# Antibody variants against a DUF2493 domain-containing protein

A tryptophan sits midway along a loop of the target, a DUF2493 domain-containing protein, offering a broad aromatic face and an NH group that can donate a hydrogen bond. This loop and a neighboring helix form much of the site addressed here by an antibody Fv. All structures and binding effects described below are inferred by computation, and none has been observed experimentally.

Target sequence: MKLLVCGGRDFMDRNIVFEVLDGVHAKRRIEVIIHGCARGADRLAGQWAKARGVLCAEVEAHWAAHGKGAGPRRNRAMLSLGPDGVVAFPGGDGTLNMIRIAEEAGIKVWLPCGMPEYKPTAPAGR

Starting design: VH: QVQLQESGPGLVKPSQTLSLTCSFSGFSSKYFFFGIGWIRQPSGKGLEWLAHITNHGGKRYNPSLKSRLTISKDTSKNQVSLKITSVTAADTAVYFCAHEFFLGGGLDYWGQGTLVTVSS VL: DIQMTQSTSSLSASVGDRVTITCRASQSINNYLNWYQQKPGKAVKLLIQYADNLESGVPSRFSGSGSGTDYTLTISSLQQEDFATYFCQQDLINSWTFGQGTKLEIK

Modelled complex:
């Protein structure tokens, strides 16, 4: 399984990230973690991958090249890698953007800790 | 063994609040993450999902019922509770709780259900 | 919301028959489709997760197939204990929905 992990840059609970990813891995083997190179949830997902010997695909936002559009561009680029699912830890507008575009693309998004402003988005009617 | 058991009032009068409890045990220490969902079934009808809570406090509600629903957990007692406000006869159903391991695992263990009748 | 439709509400069959039960989603659900068995007086049982993954302890005569919007549960040789109501459920979006059920009865 290719698993995209996102969440807030201030989400620092390593124990929760490791418990969640260990649970996923035991149920459906994770072959690669995809993350956006931000601090917080992204970095913790990378640390989990390293600790478990799981491959990691990292997509860095290029702020100097794209300015404020770098985050959304990076998020769309991560979708083009073909994740089978998304795990989203609590975060801000960047995380909500990632959740919305994943659900619109028909990719399952799982919220282990919830998200206060989250509303489920049905796939685009294709 | 994973086991779930619902408990409820049996009979509730219209306009009152229905309170349900799910007691669970036997979850593997191998998986520290899980969810508990509530599902109901009116007599002779299909299944309707009501609410879900994770062991880390993530909550989800059926949008058509969200204003009337409250889900909560008591980790020290291995219990999840559901409240439904302002009940009517349409809330008469068998109420189930069910266990979920995440990411497409389905509702792999269900309780036996508890009947709740809303009647004057 | 994603609506789940089981077009057949009741199906009669004999022991030994091959039985198929169908489920249609109102839009593509990318194999996030579960099948459940319900018998009177018993807990609901998960049979199949993710369209075709047989749950542990479920007999091999049960199988799932399909993709996109159309999914099928098949029982290759019906047994006496298989007479029950079968529900599909979409598990793609976080507002779960079930089909209305298909009751399998003895002919």
């Amino acid at each position: 399984m290719k698993l995209l992990v996102c969440g807030g840059r201030d989400f620092m609970d390593r124990n929760i990230v490791f418990e969640v990813l260990d649970g996923v891995h035991a149920k459906r083997r994770i072959e690669v973690i995809i993350h956006g190179c931000a601090r917080g949830a992204d970095r913790l997902a990378g640390q989990w991958a390293k600790a478990r010997g799981v491959l990691c695909a990292e997509v860095e936002a290029h702020w100097a090249a794209h300015g404020k559009g770098a985050g959304p561009r990076r998020n769309r680029a991560m979708l083009s890698l073909g994740p089978d699912g998304v795990v989203a830890f609590p975060g801000g507008d960047g995380t909500l953007n990632m959740i919305r575009i994943a659900e619109e693309a028909g990719i399952k998004v799982w919220l282990p800790c919830g998200m206060p402003e989250y509303k489920p988005t049905a796939p685009a009617g294709r | 063994q994973v086991q779930l058991q619902e408990s409820g009032p049996g009979l509730v009068k219209p306009s009152q609040t229905l309170s349900l409890t799910c007691s669970f045990s036997g979850f593997s220490s191998k998986y520290f993450f899980f969810g508990i969902g509530w599902i109901r079934q009116p007599s002779g009808k299909g299944l309707e999902w009501l609410a879900h809570i994770t062991n880390h406090g993530g909550k989800r509600y059926n949008p058509s019922l969200k204003s009337r629903l409250t889900i909560s957990k008591d980790t020290s007692k291995n219990q999840v509770s559901l409240k439904i406000t302002s009940v009517t006869a349409a809330d008469t159903a068998v109420y189930f709780c069910a266990h979920e391991f995440f990411l497409g695992g389905g509702l792999d263990y269900w309780g036996q259900g508890t009947l709740v009748t809303v009647s004057s | 919301d994603i609506q789940m439709t089981q077009s057949t509400s009741s199906l009669s069959a004999s022991v030994g028959d091959r039985v198929t039960i169908t489920c249609r989603a109102s839009q593509s659900i990318n194999n996030y489709l579960n099948w459940y068995q319900q018998k009177p007086g018993k807990a609901v049982k998960l049979l199949i997760q993710y369209a075709d993954n047989l749950e542990s302890g479920v007999p091999s005569r049960f199988s799932g197939s399909g993709s996109g919007t159309d999914y099928t549960l098949t029982i290759s040789s019906l047994q006496q204990e298989d007479f029950a109501t079968y529900f599909c459920q979409q598990d793609l979006i976080n507002s779960w929905t079930f089909g209305q059920g298909t009751k399998l009865e003895i002919k």

Numbering runs sequentially along each chain and follows no antibody convention. Residues marked heavy or light belong to the binder. At the start, heavy Phe102 and Leu103 lie against the tryptophan, target Trp110. Each variant is made from and compared with the working design, the best one up to that point.

## 1. Phenylalanine in place of heavy Thr54

With phenylalanine at this CDR-H2 position, predicted binding is weaker. The threonine hydrogen-bonds to the backbone of target Pro112, whereas the ring has no hydroxyl and finds no lasting partner. The antibody shifts, bringing heavy Tyr31 against target Ile16 and Cys113 but taking heavy Leu103 off target Trp110. Both the lost bond and the added bulk may contribute.

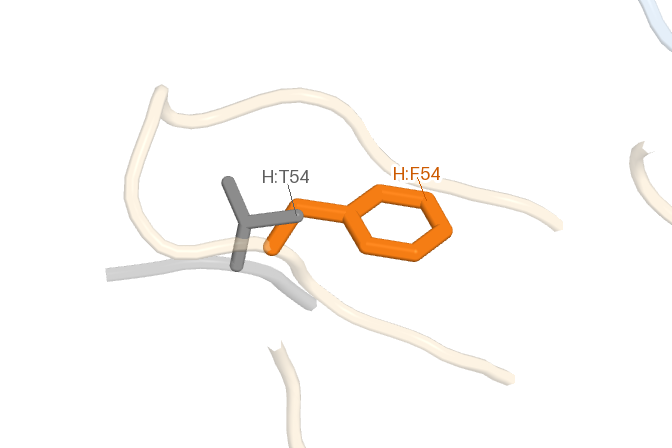
Phenylalanine (orange) in place of heavy Thr54 (gray), with the old binder overlaid on the new pose; target residues, blue in close-ups, are too distant to appear. Dashes in these pictures mark polar contacts in a single prediction; a bond that most other predictions lack is treated as absent in the text.

## 2. Arginine in place of light Asp91

Arginine brings a large predicted loss. The CDR-L3 aspartate holds target Lys108 through a salt bridge and a hydrogen bond from its own backbone. The variant cannot be placed reliably on the target, so its contacts are unknown, but a long, positive side chain facing a lysine probably turns attraction into repulsion.

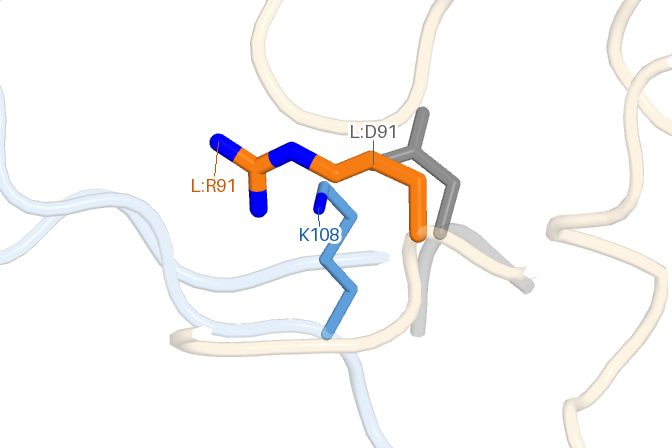
Arginine in place of light Asp91, overlaid on the earlier pose beside target Lys108.

## 3. Arginine in place of heavy Lys30, tryptophan in place of light Leu92

This pair of edits is inferior by the score. Heavy Lys30 has no regular partner, and the arginine only grazes target Ala26. The tryptophan keeps the leucine's packing against target Gly106, Ile107 and Lys108 but misses Pro123, while light Asn94 loses its hydrogen bond to target Tyr118. The larger ring may disturb CDR-L3, although the effects of the edits cannot be separated.

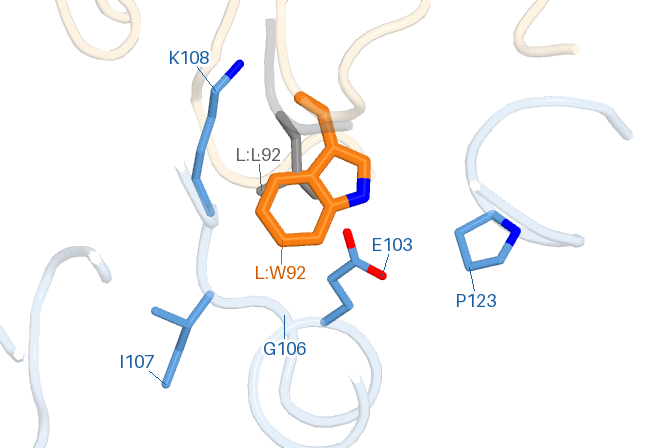
Tryptophan in place of light Leu92, with target Glu103, Gly106, Ile107, Lys108 and Pro123.

## 4. Aspartate in place of light Leu92

Aspartate is predicted to be strongly deleterious. The leucine's packing against target Gly106, Ile107, Lys108 and Pro123 disappears, and the antibody adopts a different pose in which the aspartate has no consistent contact. A carboxylate is costly to strip of water, which probably makes it a poor substitute for hydrocarbon here, even near a lysine.

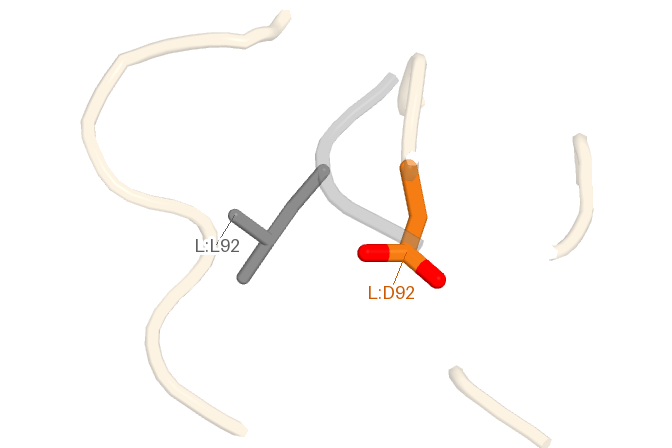
Aspartate in place of light Leu92, with the old binder overlaid on the new pose and no target residue in range.

## 5. Phenylalanine in place of light Tyr50

Removing this CDR-L2 hydroxyl is predicted to be neutral. The tyrosine only brushes target Arg28, while phenylalanine rests against it, and heavy Phe32 gains contact with target Asp22 and Gly23. The extra packing brings no clear advantage, so the working design keeps tyrosine.

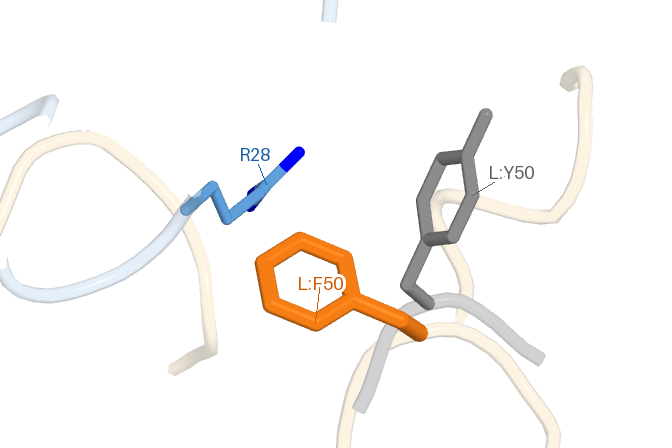
Phenylalanine in place of light Tyr50, beside target Arg28.

## 6. Leucine in place of light Ser95

Predicted binding is stronger with leucine. Neither side chain at this CDR-L3 position engages the target consistently. Elsewhere, heavy Phe34 gains packing against target Lys27, and light Leu92 loses it against target Lys108. These contacts do not readily explain the result, which may reflect an indirect effect on loop shape. Light Leu95 joins the working design.

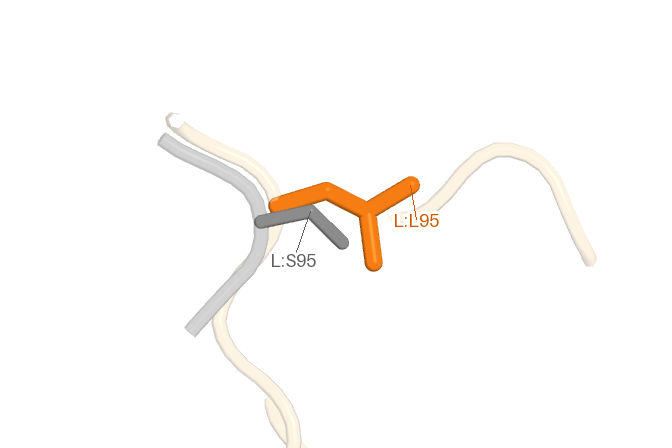
Leucine in place of light Ser95, with no target residue near enough to draw.

## 7. Asparagine in place of light Ile93

The change to asparagine gives a predicted loss. Isoleucine lies against target Ala122, a natural match of nonpolar groups, whereas the polar amide merely skims target Lys108. Heavy Phe34 also leaves target Gly23 and Lys27, and new packing by heavy His56 and Leu103 apparently fails to compensate.

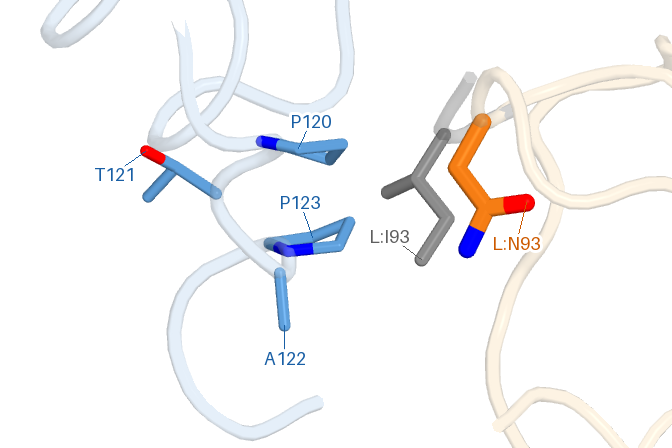
Asparagine in place of light Ile93, with target Pro120, Thr121, Ala122 and Pro123.

## 8. Isoleucine in place of heavy Thr54

The isoleucine variant is far inferior by the score. Threonine both packs against target Pro112 and bonds to its backbone, while isoleucine has only marginal contact with target Leu111. The pose shifts, and heavy His56 loses its hydrogen bond to target Glu19. Isoleucine keeps threonine's branching but, like phenylalanine, is larger and lacks a hydroxyl, suggesting that the position needs a small hydrogen-bonding residue.

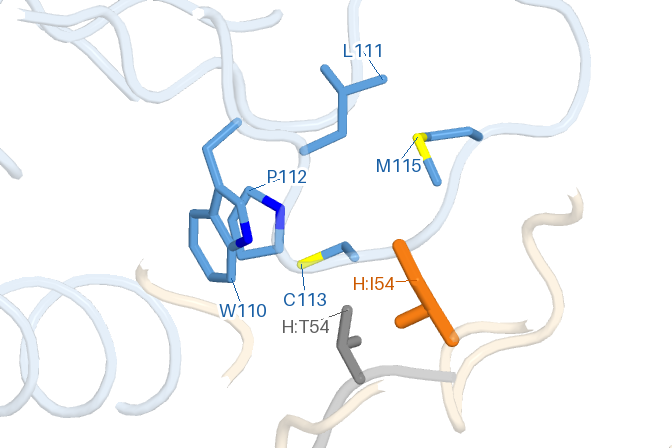
Isoleucine in place of heavy Thr54, with target Trp110, Leu111, Pro112, Cys113 and Met115.

## 9. Aspartate in place of heavy Gly58

Aspartate here weakens predicted binding. The CDR-H2 glycine sits just within reach of target Pro112, Cys113 and Gly114. The variant docks differently, leaving the aspartate without a stable partner. Glycine may allow a close approach or a backbone turn that a charged side chain hinders.

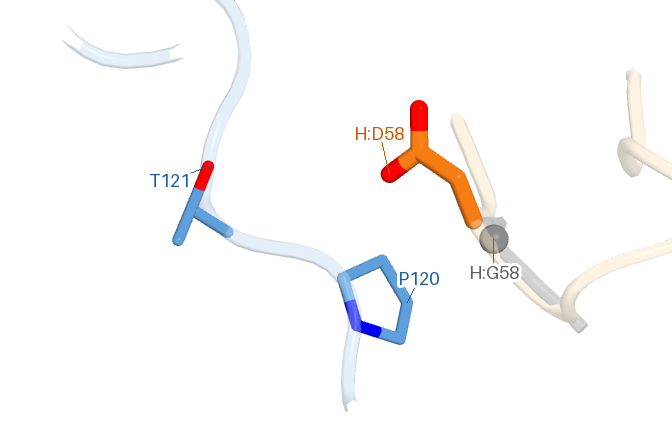
Aspartate in place of heavy Gly58, with the old binder overlaid on the new pose near target Pro120 and Thr121.

## 10. Tyrosine in place of light Asp91

Predicted binding is much weaker with tyrosine. The salt bridge and hydrogen bond to target Lys108 give way to a glancing contact with target Arg28, and in the shifted pose light Asn94 parts from target Tyr118. Since an uncharged replacement fares badly as well as a positive one, the carboxylate itself probably matters, though both replacements also add bulk.

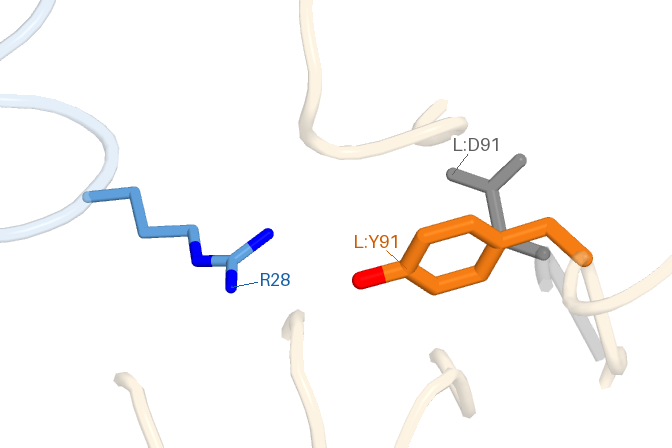
Tyrosine in place of light Asp91, with the old binder overlaid on the new pose near target Arg28.

## 11. Asparagine in place of heavy His56

A large predicted loss follows this edit. Histidine hydrogen-bonds to target Glu19 while its ring lies against Ile16 and Val20 of the same helix. Asparagine makes only faint contact with target Ile16, Pro112 and Cys113, and the antibody shifts. An amide can also donate hydrogen bonds, but seems to lack the reach and packing surface needed here.

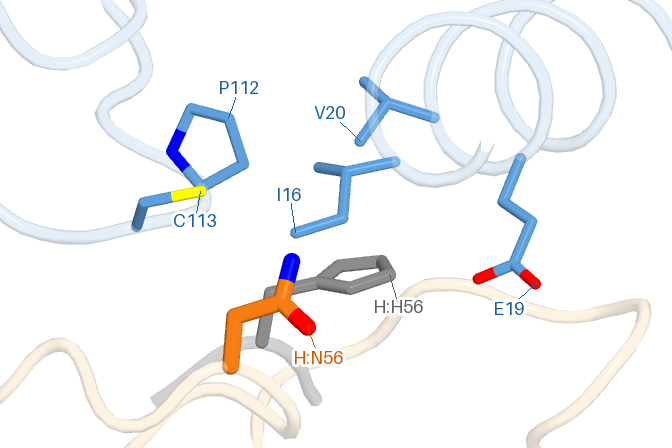
Asparagine in place of heavy His56, with target Ile16, Glu19, Val20, Pro112 and Cys113.

## 12. Proline in place of heavy Phe32

Proline is predicted to be beneficial. Old and new residues alike rest against target Gly23, so the contacts leave the gain unexplained. Proline restricts backbone rotation and may hold CDR-H1 in a suitable shape. Heavy Pro32 is carried forward alongside light Leu95.

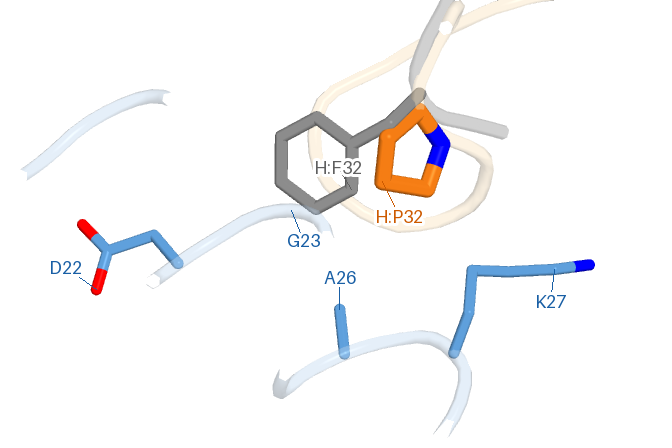
Proline in place of heavy Phe32, with target Asp22, Gly23, Ala26 and Lys27.

## 13. Alanine in place of heavy Phe34, tyrosine in place of heavy Arg60

Together these edits give a predicted gain. Alanine keeps the contact with target Trp110 but gives up Gly23, Val24 and Lys27. Tyrosine settles against target Tyr118 and Pro120, where the arginine has no persistent contact.

Elsewhere, heavy His56 gains a backbone-to-backbone hydrogen bond with target Pro112, and heavy Phe101 and Phe102 reach target Arg28 and Gly23, respectively. Alanine may make room for CDR-H3 while tyrosine adds ring packing, but neither is tested alone. Both enter the working design.

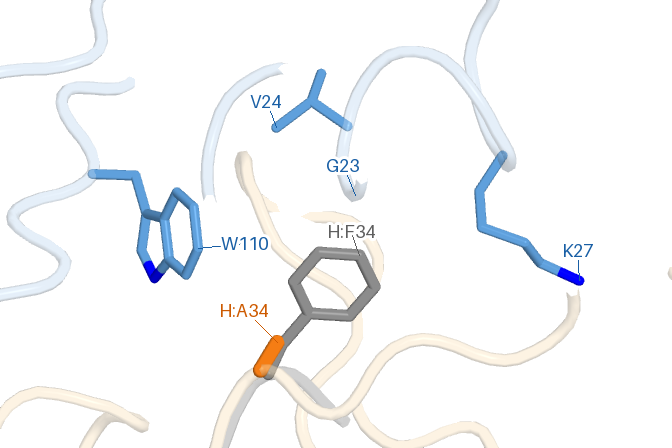
Alanine in place of heavy Phe34, with target Gly23, Val24, Lys27 and Trp110.

## 14. Tyrosine in place of light Leu92, proline in place of light Leu95

The combination is predicted to be severely deleterious. In the working design, light Leu92 lies against target Gly106, and light Leu95 now meets target Pro120. No trustworthy pose emerges for the variant. A bulky ring, a constrained backbone or both could distort the loop that carries light Asp91.

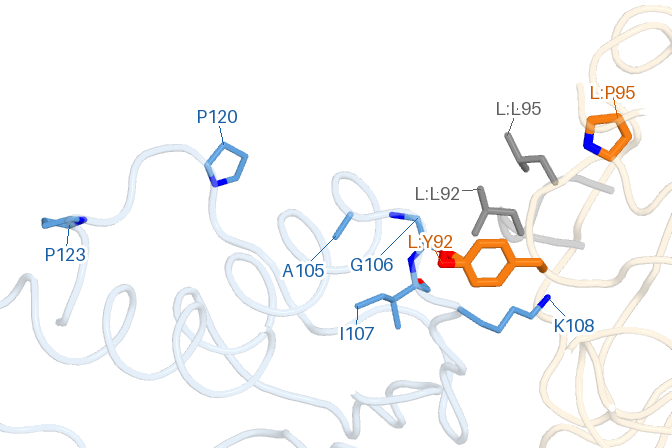
Tyrosine in place of light Leu92 and proline in place of light Leu95, with target Ala105 through Lys108, Pro120 and Pro123.

## 15. Isoleucine in place of heavy His56, phenylalanine in place of light Tyr50

By the score, this variant is far inferior. Isoleucine packs against target Pro112, but the histidine's hydrogen bonds to target Glu19 and Pro112 are gone, as is its packing against Ile16 and Cys113. Light Tyr50 by now both bonds to and lies against target Arg28, and phenylalanine does neither. The pose shifts, separating heavy Ala34 from target Trp110.

Variants 5 and 11 point toward the histidine as the main cause, but the tyrosine's new bond means its replacement may no longer be neutral.

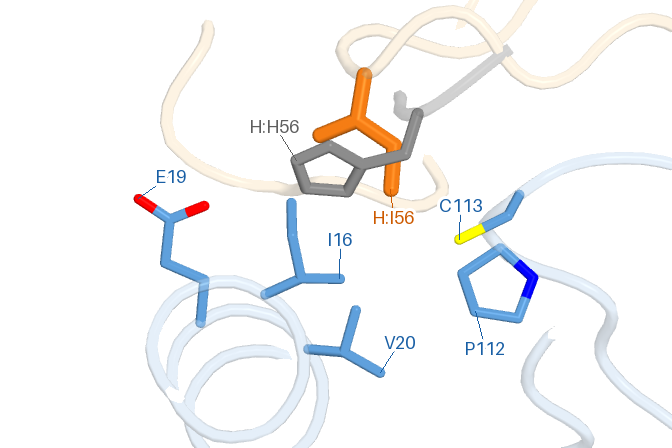
Isoleucine in place of heavy His56, with target Ile16, Glu19, Val20, Pro112 and Cys113.

## 16. Glutamate in place of heavy Gly57

With glutamate, predicted binding is weaker. Both residues only skirt target Pro112 and Cys113, so local contacts explain little. Heavy Tyr60 gains a hydrogen bond to the backbone of target Leu111, but heavy Pro32 leaves target Gly23 and Lys27, and heavy Ala34 leaves target Trp110. An altered CDR-H2 turn may unsettle neighboring CDR-H1.

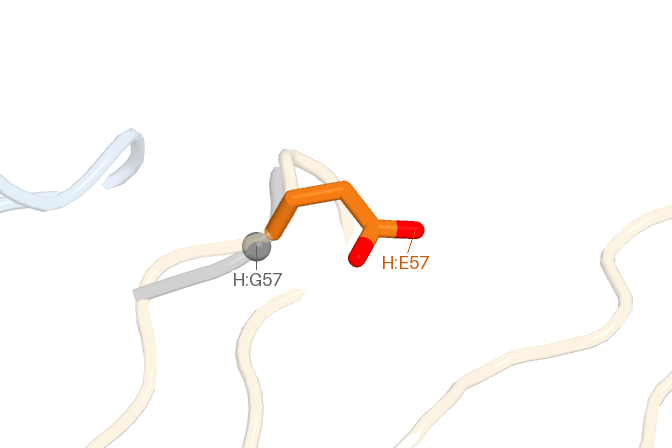
Glutamate in place of heavy Gly57, with no target residue close enough to show.

## What the target favors

The best design is variant 13, whose predicted binding is much stronger than that of the start and whose interface is modelled with confidence. It carries heavy Pro32, Ala34 and Tyr60 together with light Leu95.

Final design: VH: QVQLQESGPGLVKPSQTLSLTCSFSGFSSKYPFAGIGWIRQPSGKGLEWLAHITNHGGKYYNPSLKSRLTISKDTSKNQVSLKITSVTAADTAVYFCAHEFFLGGGLDYWGQGTLVTVSS VL: DIQMTQSTSSLSASVGDRVTITCRASQSINNYLNWYQQKPGKAVKLLIQYADNLESGVPSRFSGSGSGTDYTLTISSLQQEDFATYFCQQDLINLWTFGQGTKLEIK

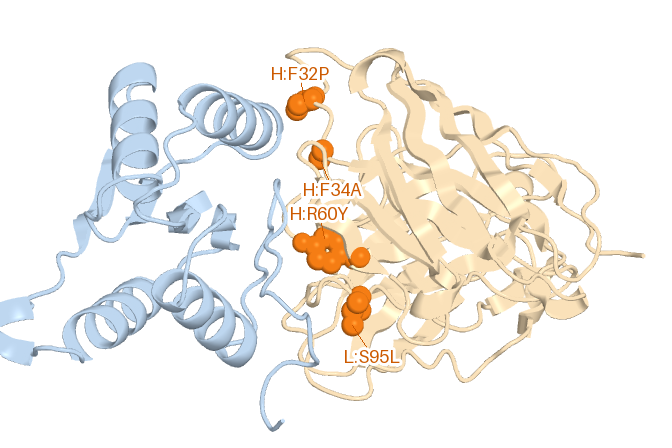
The final complex, with the target pale blue, the binder pale orange and side chains that differ from the start as orange spheres.

The predictions favor precisely placed polar groups: a carboxylate at light 91 for target Lys108, a small hydroxyl-bearing residue at heavy 54 for the backbone of target Pro112, and histidine at heavy 56 for target Glu19 and Ile16. Light Asn30, Tyr32, Tyr50 and Asn94 extend the modelled hydrogen bonding.

Around these, they favor fitted nonpolar surfaces. Heavy Phe102 and Leu103, never varied here, cover target Trp110 and Val24. Aliphatic side chains suit light 92, 93 and 95, proline suits heavy 32, and a small residue at heavy 34 works in combination with an aromatic one at heavy 60.

The predictions disfavor replacing the key polar groups, even with residues that look similar. They also argue against charge at light 92, an amide at light 93 and acidic side chains in place of heavy Gly57 or Gly58. Large rings at light 92 and proline at light 95 are suspect too, though tested only in paired edits.